User: How does this 74-residue minibinder sit on its target, a nucleotidyltransferase domain-containing protein from Clostridia?

Target: MRKRYSLIKKKRSVILNKIKDLLAAKKEISFVYVHGSFIDGETFSDIDIAVYLSPMPAGTDSIYYEFALESAIEEQTGYPVDVRIINKAPLSFKFSVLRSGKCILEKDEDLRVAFQERTTSMYYDFAPFREQYLKEVLKL

Starting design: MKLSRKELIRAIRRLYRDFRKFLRQLRKIREETPEYAKEYVEEFRENWEERYKDFPPVLKLVEEFFKKVEKELQ

Co-folded model of the target and the binder:
Amino acid sequence: MRKRYSLIKKKRSVILNKIKDLLAAKKEISFVYVHGSFIDGETFSDIDIAVYLSPMPAGTDSIYYEFALESAIEEQTGYPVDVRIINKAPLSFKFSVLRSGKCILEKDEDLRVAFQERTTSMYYDFAPFREQYLKEVLKL
Amino acid sequence: MKLSRKELIRAIRRLYRDFRKFLRQLRKIREETPEYAKEYVEEFRENWEERYKDFPPVLKLVEEFFKKVEKELQ
Repeated sequence: MRKRYSLIKKKRSVILNKIKDLLAAKKEISFVYVHGSFIDGETFSDIDIAVYLSPMPAGTDSIYYEFALESAIEEQTGYPVDVRIINKAPLSFKFSVLRSGKCILEKDEDLRVAFQERTTSMYYDFAPFREQYLKEVLKL
Repeated sequence: MKLSRKELIRAIRRLYRDFRKFLRQLRKIREETPEYAKEYVEEFRENWEERYKDFPPVLKLVEEFFKKVEKELQ
């Protein structure tokens, strides 16, 4: 039961800038990706946002943090938002965000690059993804 | 540690969206690389059980979901 939206790229860029400005003010946010159909689809049902936090909130506080941030961004943009703290997300999710998402905010380049390198290394060490990678490399 | 009623409803709706996305991807794995389905299920189960460990009503739904998934993989 989810409404689909259609926006031209120029309007999506305006929304991304609003999200960037709002999140830049949060000291604990080190970098941000936007991913999913808002970035790569003709239509979307929500705006998928992944945030890396330093420091990471204690266990249960992460759920409250995500919901509070979703509410703040929904209020500013007028669209449904899904916020995920990416620090300890499942490996396949982290890799998907890095591969197909767009980094819209980066306060600490070294931290983002380290996260990207570690996630990519772990992803290709995981057996099913390693086999896919080897096939792609050897397809010639 | 307690979620308000509104927060609990939001968490459960979000969880069911996550279940659908997970099942869609699991179906692809079972069709293309079925030997890896168990490892994929275990990664998400461990992550989501840890994520919701302090929210018993939500955790119960996660546990029931993976019990069904694991039974279907046997």

Expert: Its first helix lies against target Phe67, with binder Arg10 and Arg14 forming salt bridges to nearby glutamates. Its second helix runs across target Pro128, Phe126, Pro90 and Ile63. All structures and binding changes here are computed, not measured in a lab.

User: What does p.Tyr36Phe do? That second-helix tyrosine rests on target Ala127 and Pro128.

Expert: Predicted binding is about the same, so the parent sequence stays. Phenylalanine keeps both contacts and adds target Glu131, suggesting the hydroxyl is dispensable in this setting.

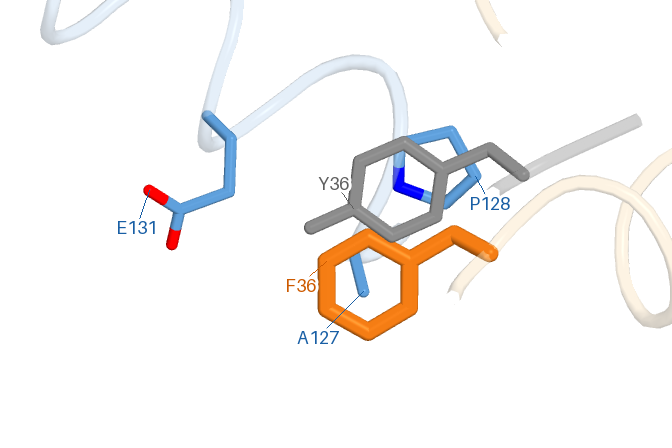
Binder p.Tyr36Phe, old side chain gray and new orange, with target Ala127, Pro128 and Glu131 in blue. Dashes in these pictures mark polar contacts in a single prediction; a bond that most other predictions lack is treated as absent in the text.

User: And p.Asn47Glu, further along? The asparagine touches target Pro90 and hydrogen-bonds to the target's Lys88 backbone.

Expert: Predicted binding is weaker. Glutamate keeps the packing but loses the bond, probably because its carboxylate has no hydrogen to donate.

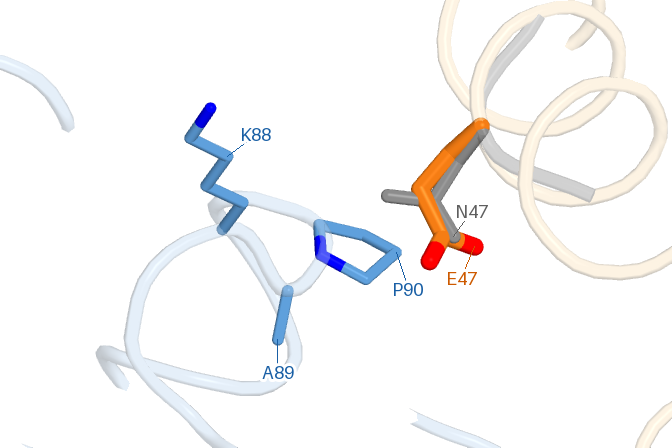
Binder p.Asn47Glu beside target Lys88, Ala89 and Pro90.

User: What about p.Arg14Tyr with p.Phe55Gln? The arginine pairs with target Glu66 and Glu70; the loop phenylalanine covers target Thr60, Ile63 and Tyr64.

Expert: The predicted effect is strongly negative. Tyrosine still touches target Phe67 but forms neither salt bridge, while glutamine only grazes target Asp61. Either loss could be responsible.

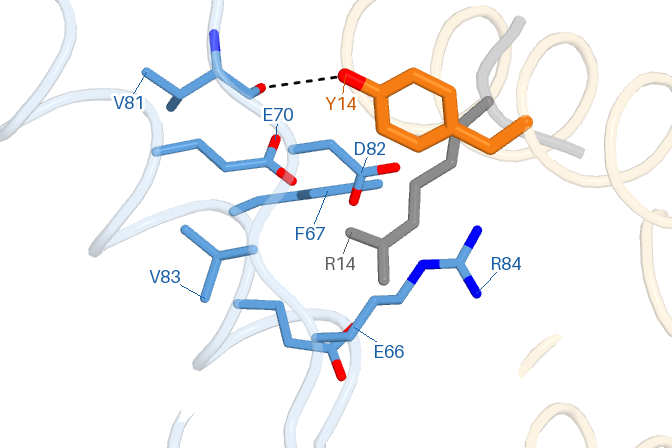
Binder p.Arg14Tyr among target Glu66, Phe67, Glu70 and Val81.

User: How does p.Phe55His alone fare, replacing that same ring?

Expert: Predicted binding is stronger, and this mutant becomes the parent sequence. Histidine stays against target Ile63 and hydrogen-bonds to target Asp61, so a polar ring seems to suit this mixed surface.

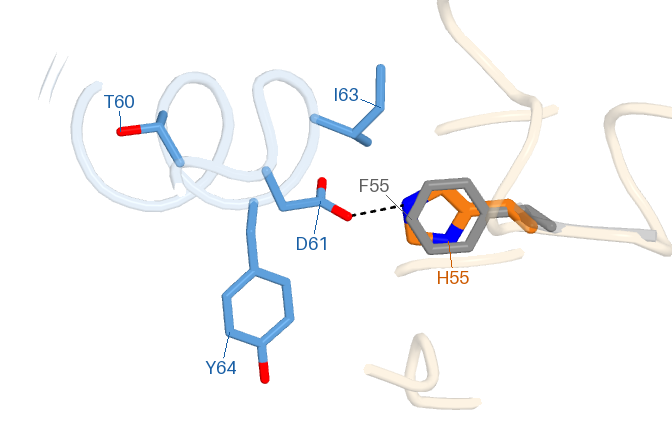
Binder p.Phe55His with target Thr60, Asp61, Ile63 and Tyr64.

User: Take p.Glu7Lys with p.Glu43Gln, one in each helix. The first glutamate touches target Phe67; the second hydrogen-bonds to the target's Leu91 backbone.

Expert: Together they weaken predicted binding. Lysine preserves the packing, but glutamine loses the bond. A carboxylate may be the better acceptor there, though neither mutation is isolated.

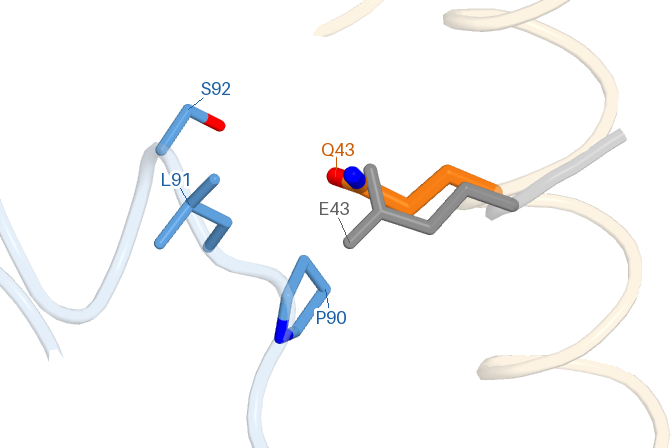
Binder p.Glu43Gln near target Pro90, Leu91 and Ser92.

User: And p.Glu32Phe with p.Glu43Phe? Binder Glu32, ending the first helix, brushes target Gln132 and Lys135, while binder Glu43 makes that backbone bond.

Expert: The predicted effect is negative. The first ring reaches target Lys135 and Glu136, the second target Phe126. This packing apparently fails to repay lost backbone bonds to target Leu91 and Lys88.

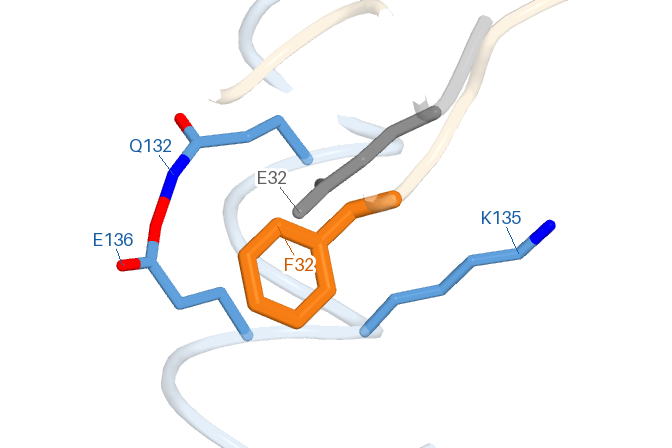
Binder p.Glu32Phe beside target Gln132, Lys135 and Glu136.

User: What of p.Gln25Glu with p.Phe44Tyr? The first-helix glutamine skims target Phe129 and Gln132; the second-helix phenylalanine sits on target Pro90.

Expert: The predicted effect is positive, and both join the parent sequence. Tyrosine keeps the proline contact and hydrogen-bonds to target Ser92, while glutamate finds no lasting partner. The hydroxyl is a plausible contributor, but the credit belongs to the pair.

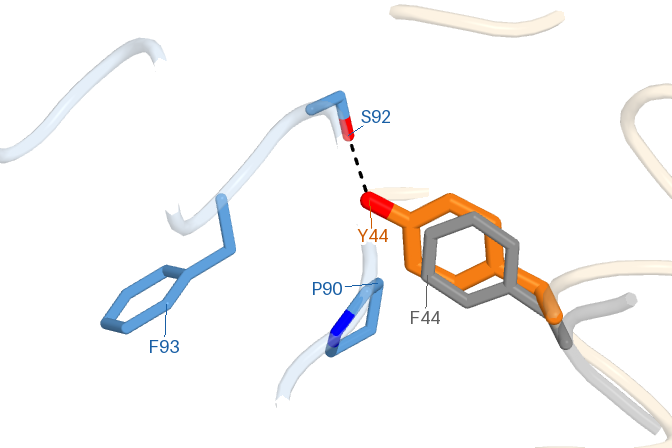
Binder p.Phe44Tyr with target Pro90, Ser92 and Phe93.

User: How about p.Ala11Leu with p.Tyr36Lys? The first-helix alanine faces target Phe67; the tyrosine lies on target Ala127, Pro128 and Glu131.

Expert: Predicted binding is much weaker. Leucine adds target Ile63, lysine moves to target Asp125 and Phe126, and binder Arg10 and Arg14 both lose contacts. Crowding near those arginines, removal of the ring, or both may explain it.

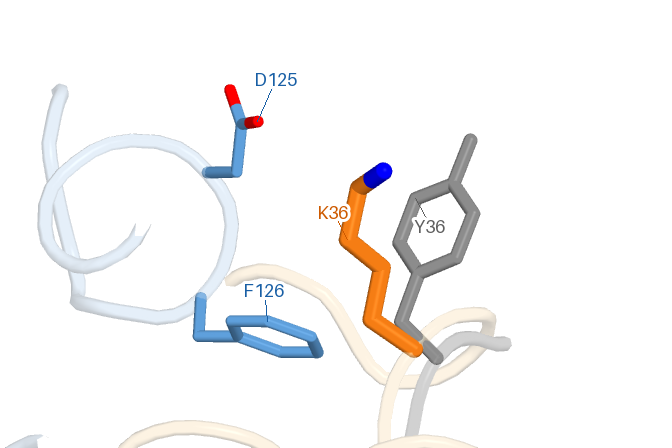
Binder p.Tyr36Lys near target Asp125 and Phe126, with the old binder overlaid on the new pose.

User: And p.Glu7Tyr with p.Tyr36His? The glutamate touches target Phe67, and the tyrosine that same patch around target Pro128.

Expert: The predicted effect is roughly neutral, so neither is kept. The new tyrosine adds target Tyr64, and histidine holds target Ala127 and Pro128, perhaps preserving enough ring packing.

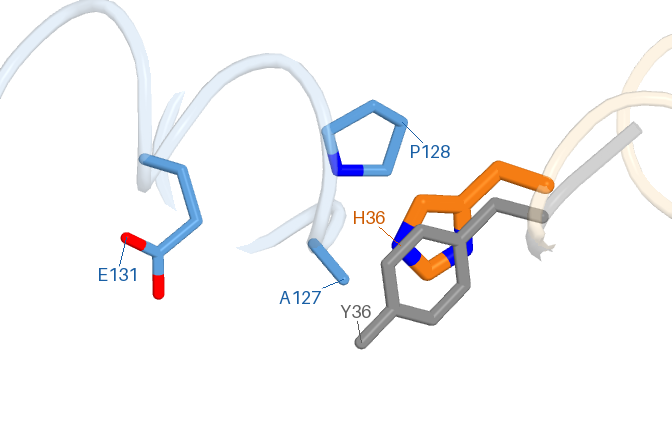
Binder p.Tyr36His against target Ala127, Pro128 and Glu131.

User: Around the turn between the helices, what do p.Ile29Leu and p.Thr33Trp do? Both original residues only just reach the region of target Pro128 and Gln132.

Expert: Predicted binding hardly changes, and the parent sequence stands. Both now press on target Pro128, and tryptophan also meets target Glu131 and Gln132. The contacts don't explain the lack of gain.

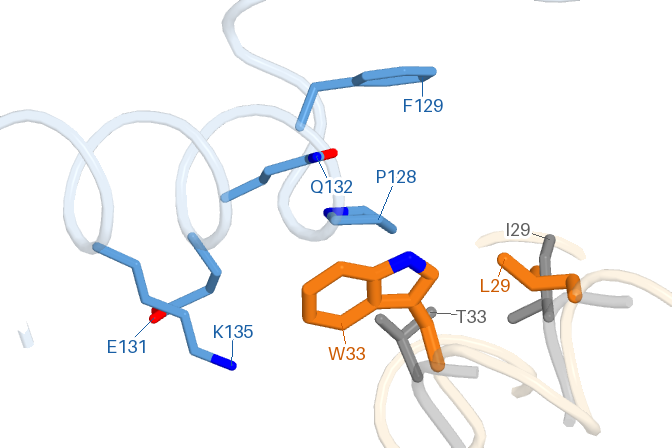
Binder p.Ile29Leu and p.Thr33Trp near target Pro128, Glu131 and Gln132.

User: Consider p.Ala11Lys with p.Arg51Ile. The alanine meets target Phe67; the second-helix arginine touches target Ile63 and pairs with target Glu66.

Expert: This mutant has far weaker predicted binding. The binder shifts, with lysine pairing with target Glu66 and Glu70 and isoleucine touching target Lys88. Binder Arg10 and Arg14 leave target Phe67, so the new salt bridges seem a poor trade for the old arrangement.

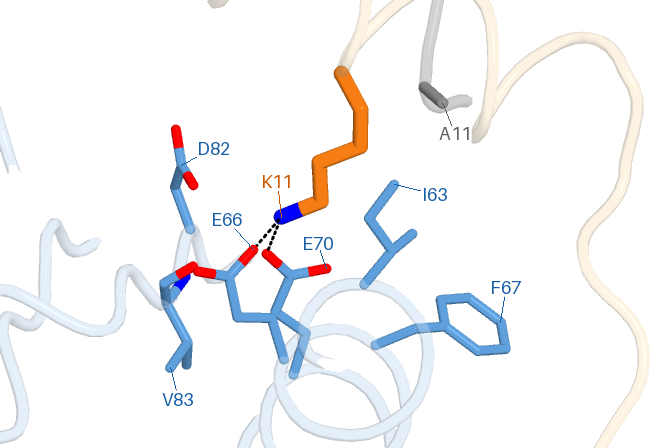
Binder p.Ala11Lys among target Ile63, Glu66, Phe67 and Glu70.

User: What about p.Glu39Tyr with p.Glu43Asp? These second-helix glutamates contact target Phe126 and the target's Leu91 backbone, respectively.

Expert: Predicted binding is stronger, making this the parent sequence. Tyrosine spans target Leu91 and Phe126, while aspartate keeps the backbone bond and touches target Pro90. Binder Tyr36 also gains a hydrogen bond to target Ser92. A ring on hydrophobic surface and a shorter acceptor may together give a closer fit.

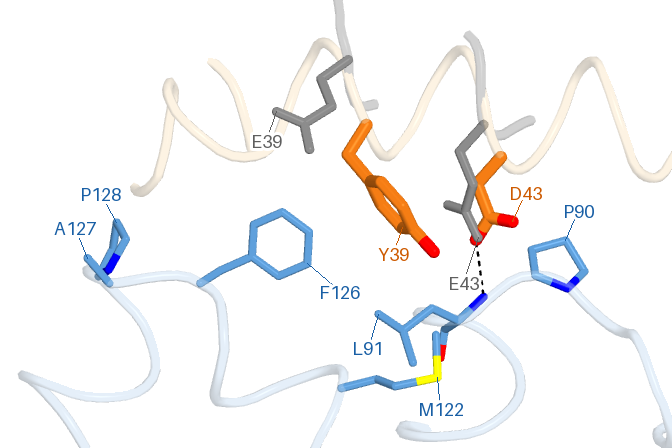
Binder p.Glu39Tyr and p.Glu43Asp with target Pro90, Leu91 and Phe126.

User: And p.Ala11Leu with p.Thr33Met? The alanine still faces target Phe67; the loop threonine now rests on target Pro128 and Phe129.

Expert: Predicted binding is essentially level, so neither carries forward. Leucine adds target Ile63 and methionine lies on target Tyr123 and Phe129, but binder Arg14 loses its salt bridge to target Glu66. Gains and losses may cancel.

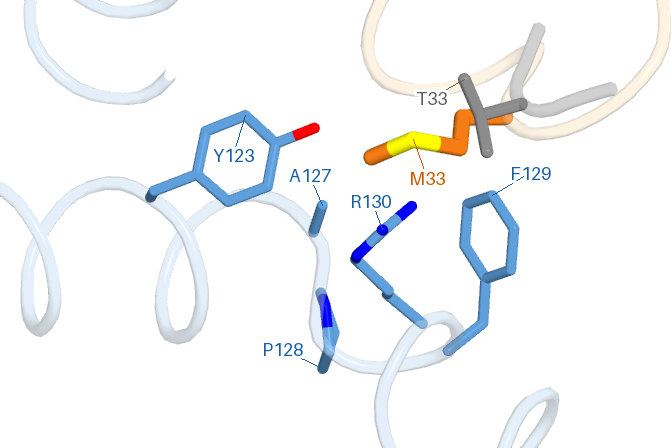
Binder p.Thr33Met near target Tyr123, Pro128 and Phe129.

User: How do p.Ala11Val and p.Tyr36His fare? The alanine touches target Phe67; the tyrosine now engages target Ser92, Phe126 and Phe129.

Expert: Their predicted effect is negative. Valine keeps alanine's contact, while histidine sits on target Pro128 and Phe129 without the serine bond. Histidine was tolerated earlier, so tyrosine's new role may matter, or branched valine may fit the helix poorly.

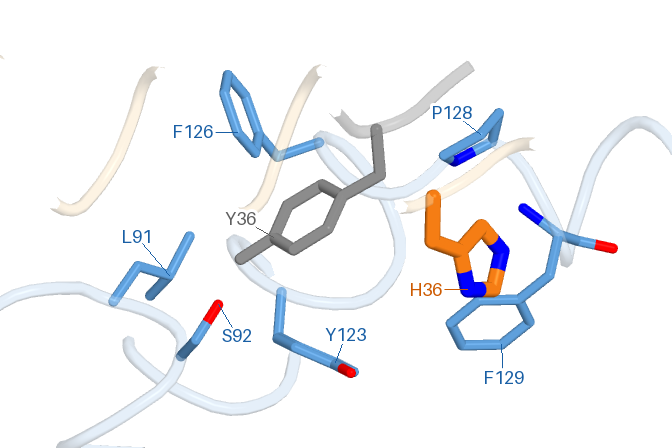
Binder p.Tyr36His with target Ser92, Phe126, Pro128 and Phe129.

User: What of p.Met1Gln with p.Asn47His? The terminal methionine touches target Tyr64; the asparagine holds target Pro90 and the target's Lys88 backbone.

Expert: Predicted binding is about unchanged, and the parent sequence remains. Both replacements keep those contacts. Unlike glutamate, histidine can donate a hydrogen bond, which likely explains its tolerance.

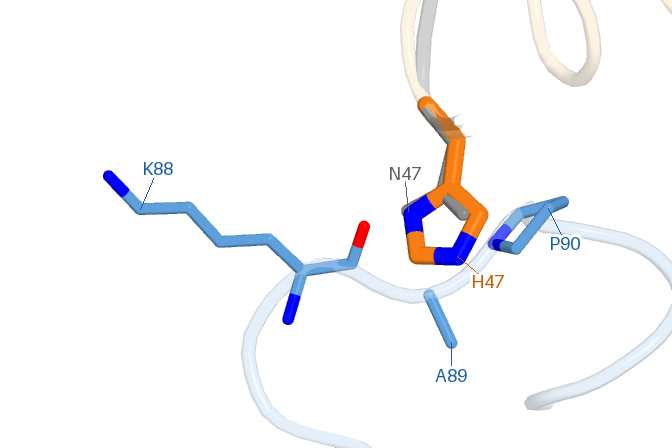
Binder p.Asn47His beside target Lys88, Ala89 and Pro90.

User: And p.Met1Gln with p.Tyr36Lys, changing the residues on target Tyr64 and on target Ser92, Phe126 and Phe129?

Expert: Weaker binding is predicted. Glutamine merely skirts target Gly59 to Asp61, and lysine retains only target Phe126. Since glutamine was tolerated in the previous mutant, losing tyrosine is the likelier cause.

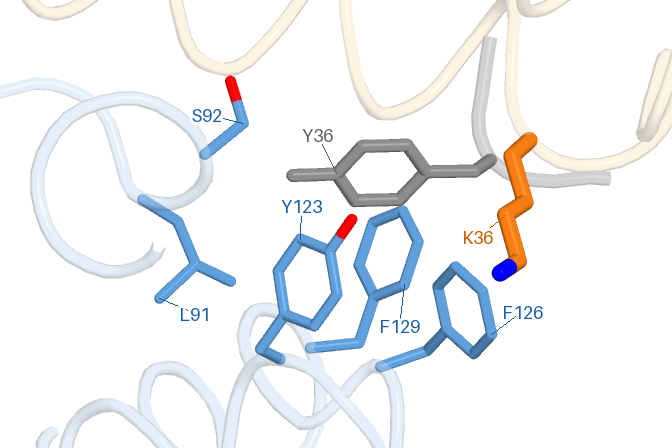
Binder p.Tyr36Lys near target Ser92, Phe126 and Phe129.

User: Which design comes out best overall?

Expert: The one carrying p.Gln25Glu, p.Glu39Tyr, p.Glu43Asp, p.Phe44Tyr and p.Phe55His. Its predicted binding is much stronger than the starting design's, and its interface is modelled with confidence.

Final design: MKLSRKELIRAIRRLYRDFRKFLRELRKIREETPEYAKYYVEDYRENWEERYKDHPPVLKLVEEFFKKVEKELQ

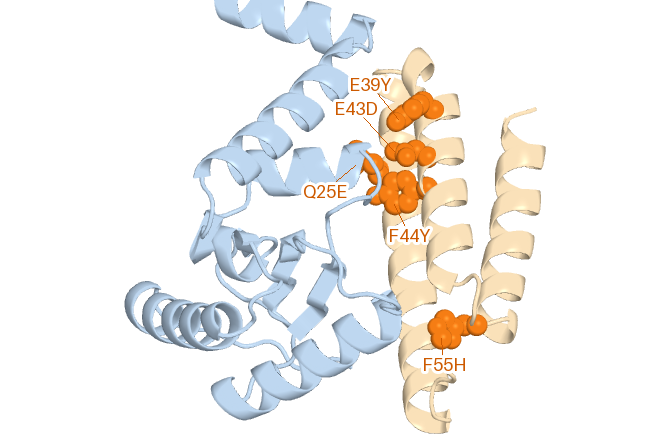
The final complex, target pale blue and binder pale orange, with side chains that differ from the start as orange spheres.

User: What does this target want from a binder?

Expert: On the first helix, the predictions favor binder Arg10 and Arg14, which lie on target Phe67 and pair with the surrounding glutamates. Nothing tried improves on the small binder Ala11 between them.

On the second helix, they favor binder Tyr36, Tyr39 and Tyr44 against the hydrophobic surface of target Pro90, Leu91, Phe126 and Phe129. The target's backbone appears to want an acidic acceptor at binder position 43 and a donor at 47. Beyond these, binder Arg51 pairs with target Glu66, and binder His55 offers target Asp61 a polar ring.

They disfavor mutants that remove binder Arg14 or Arg51, put lysine at binder position 11 or 36, or break the second helix's bonds to the target's backbone, though most of that evidence comes from paired mutations. Extra bulk around the binder's turn brings no predicted gain.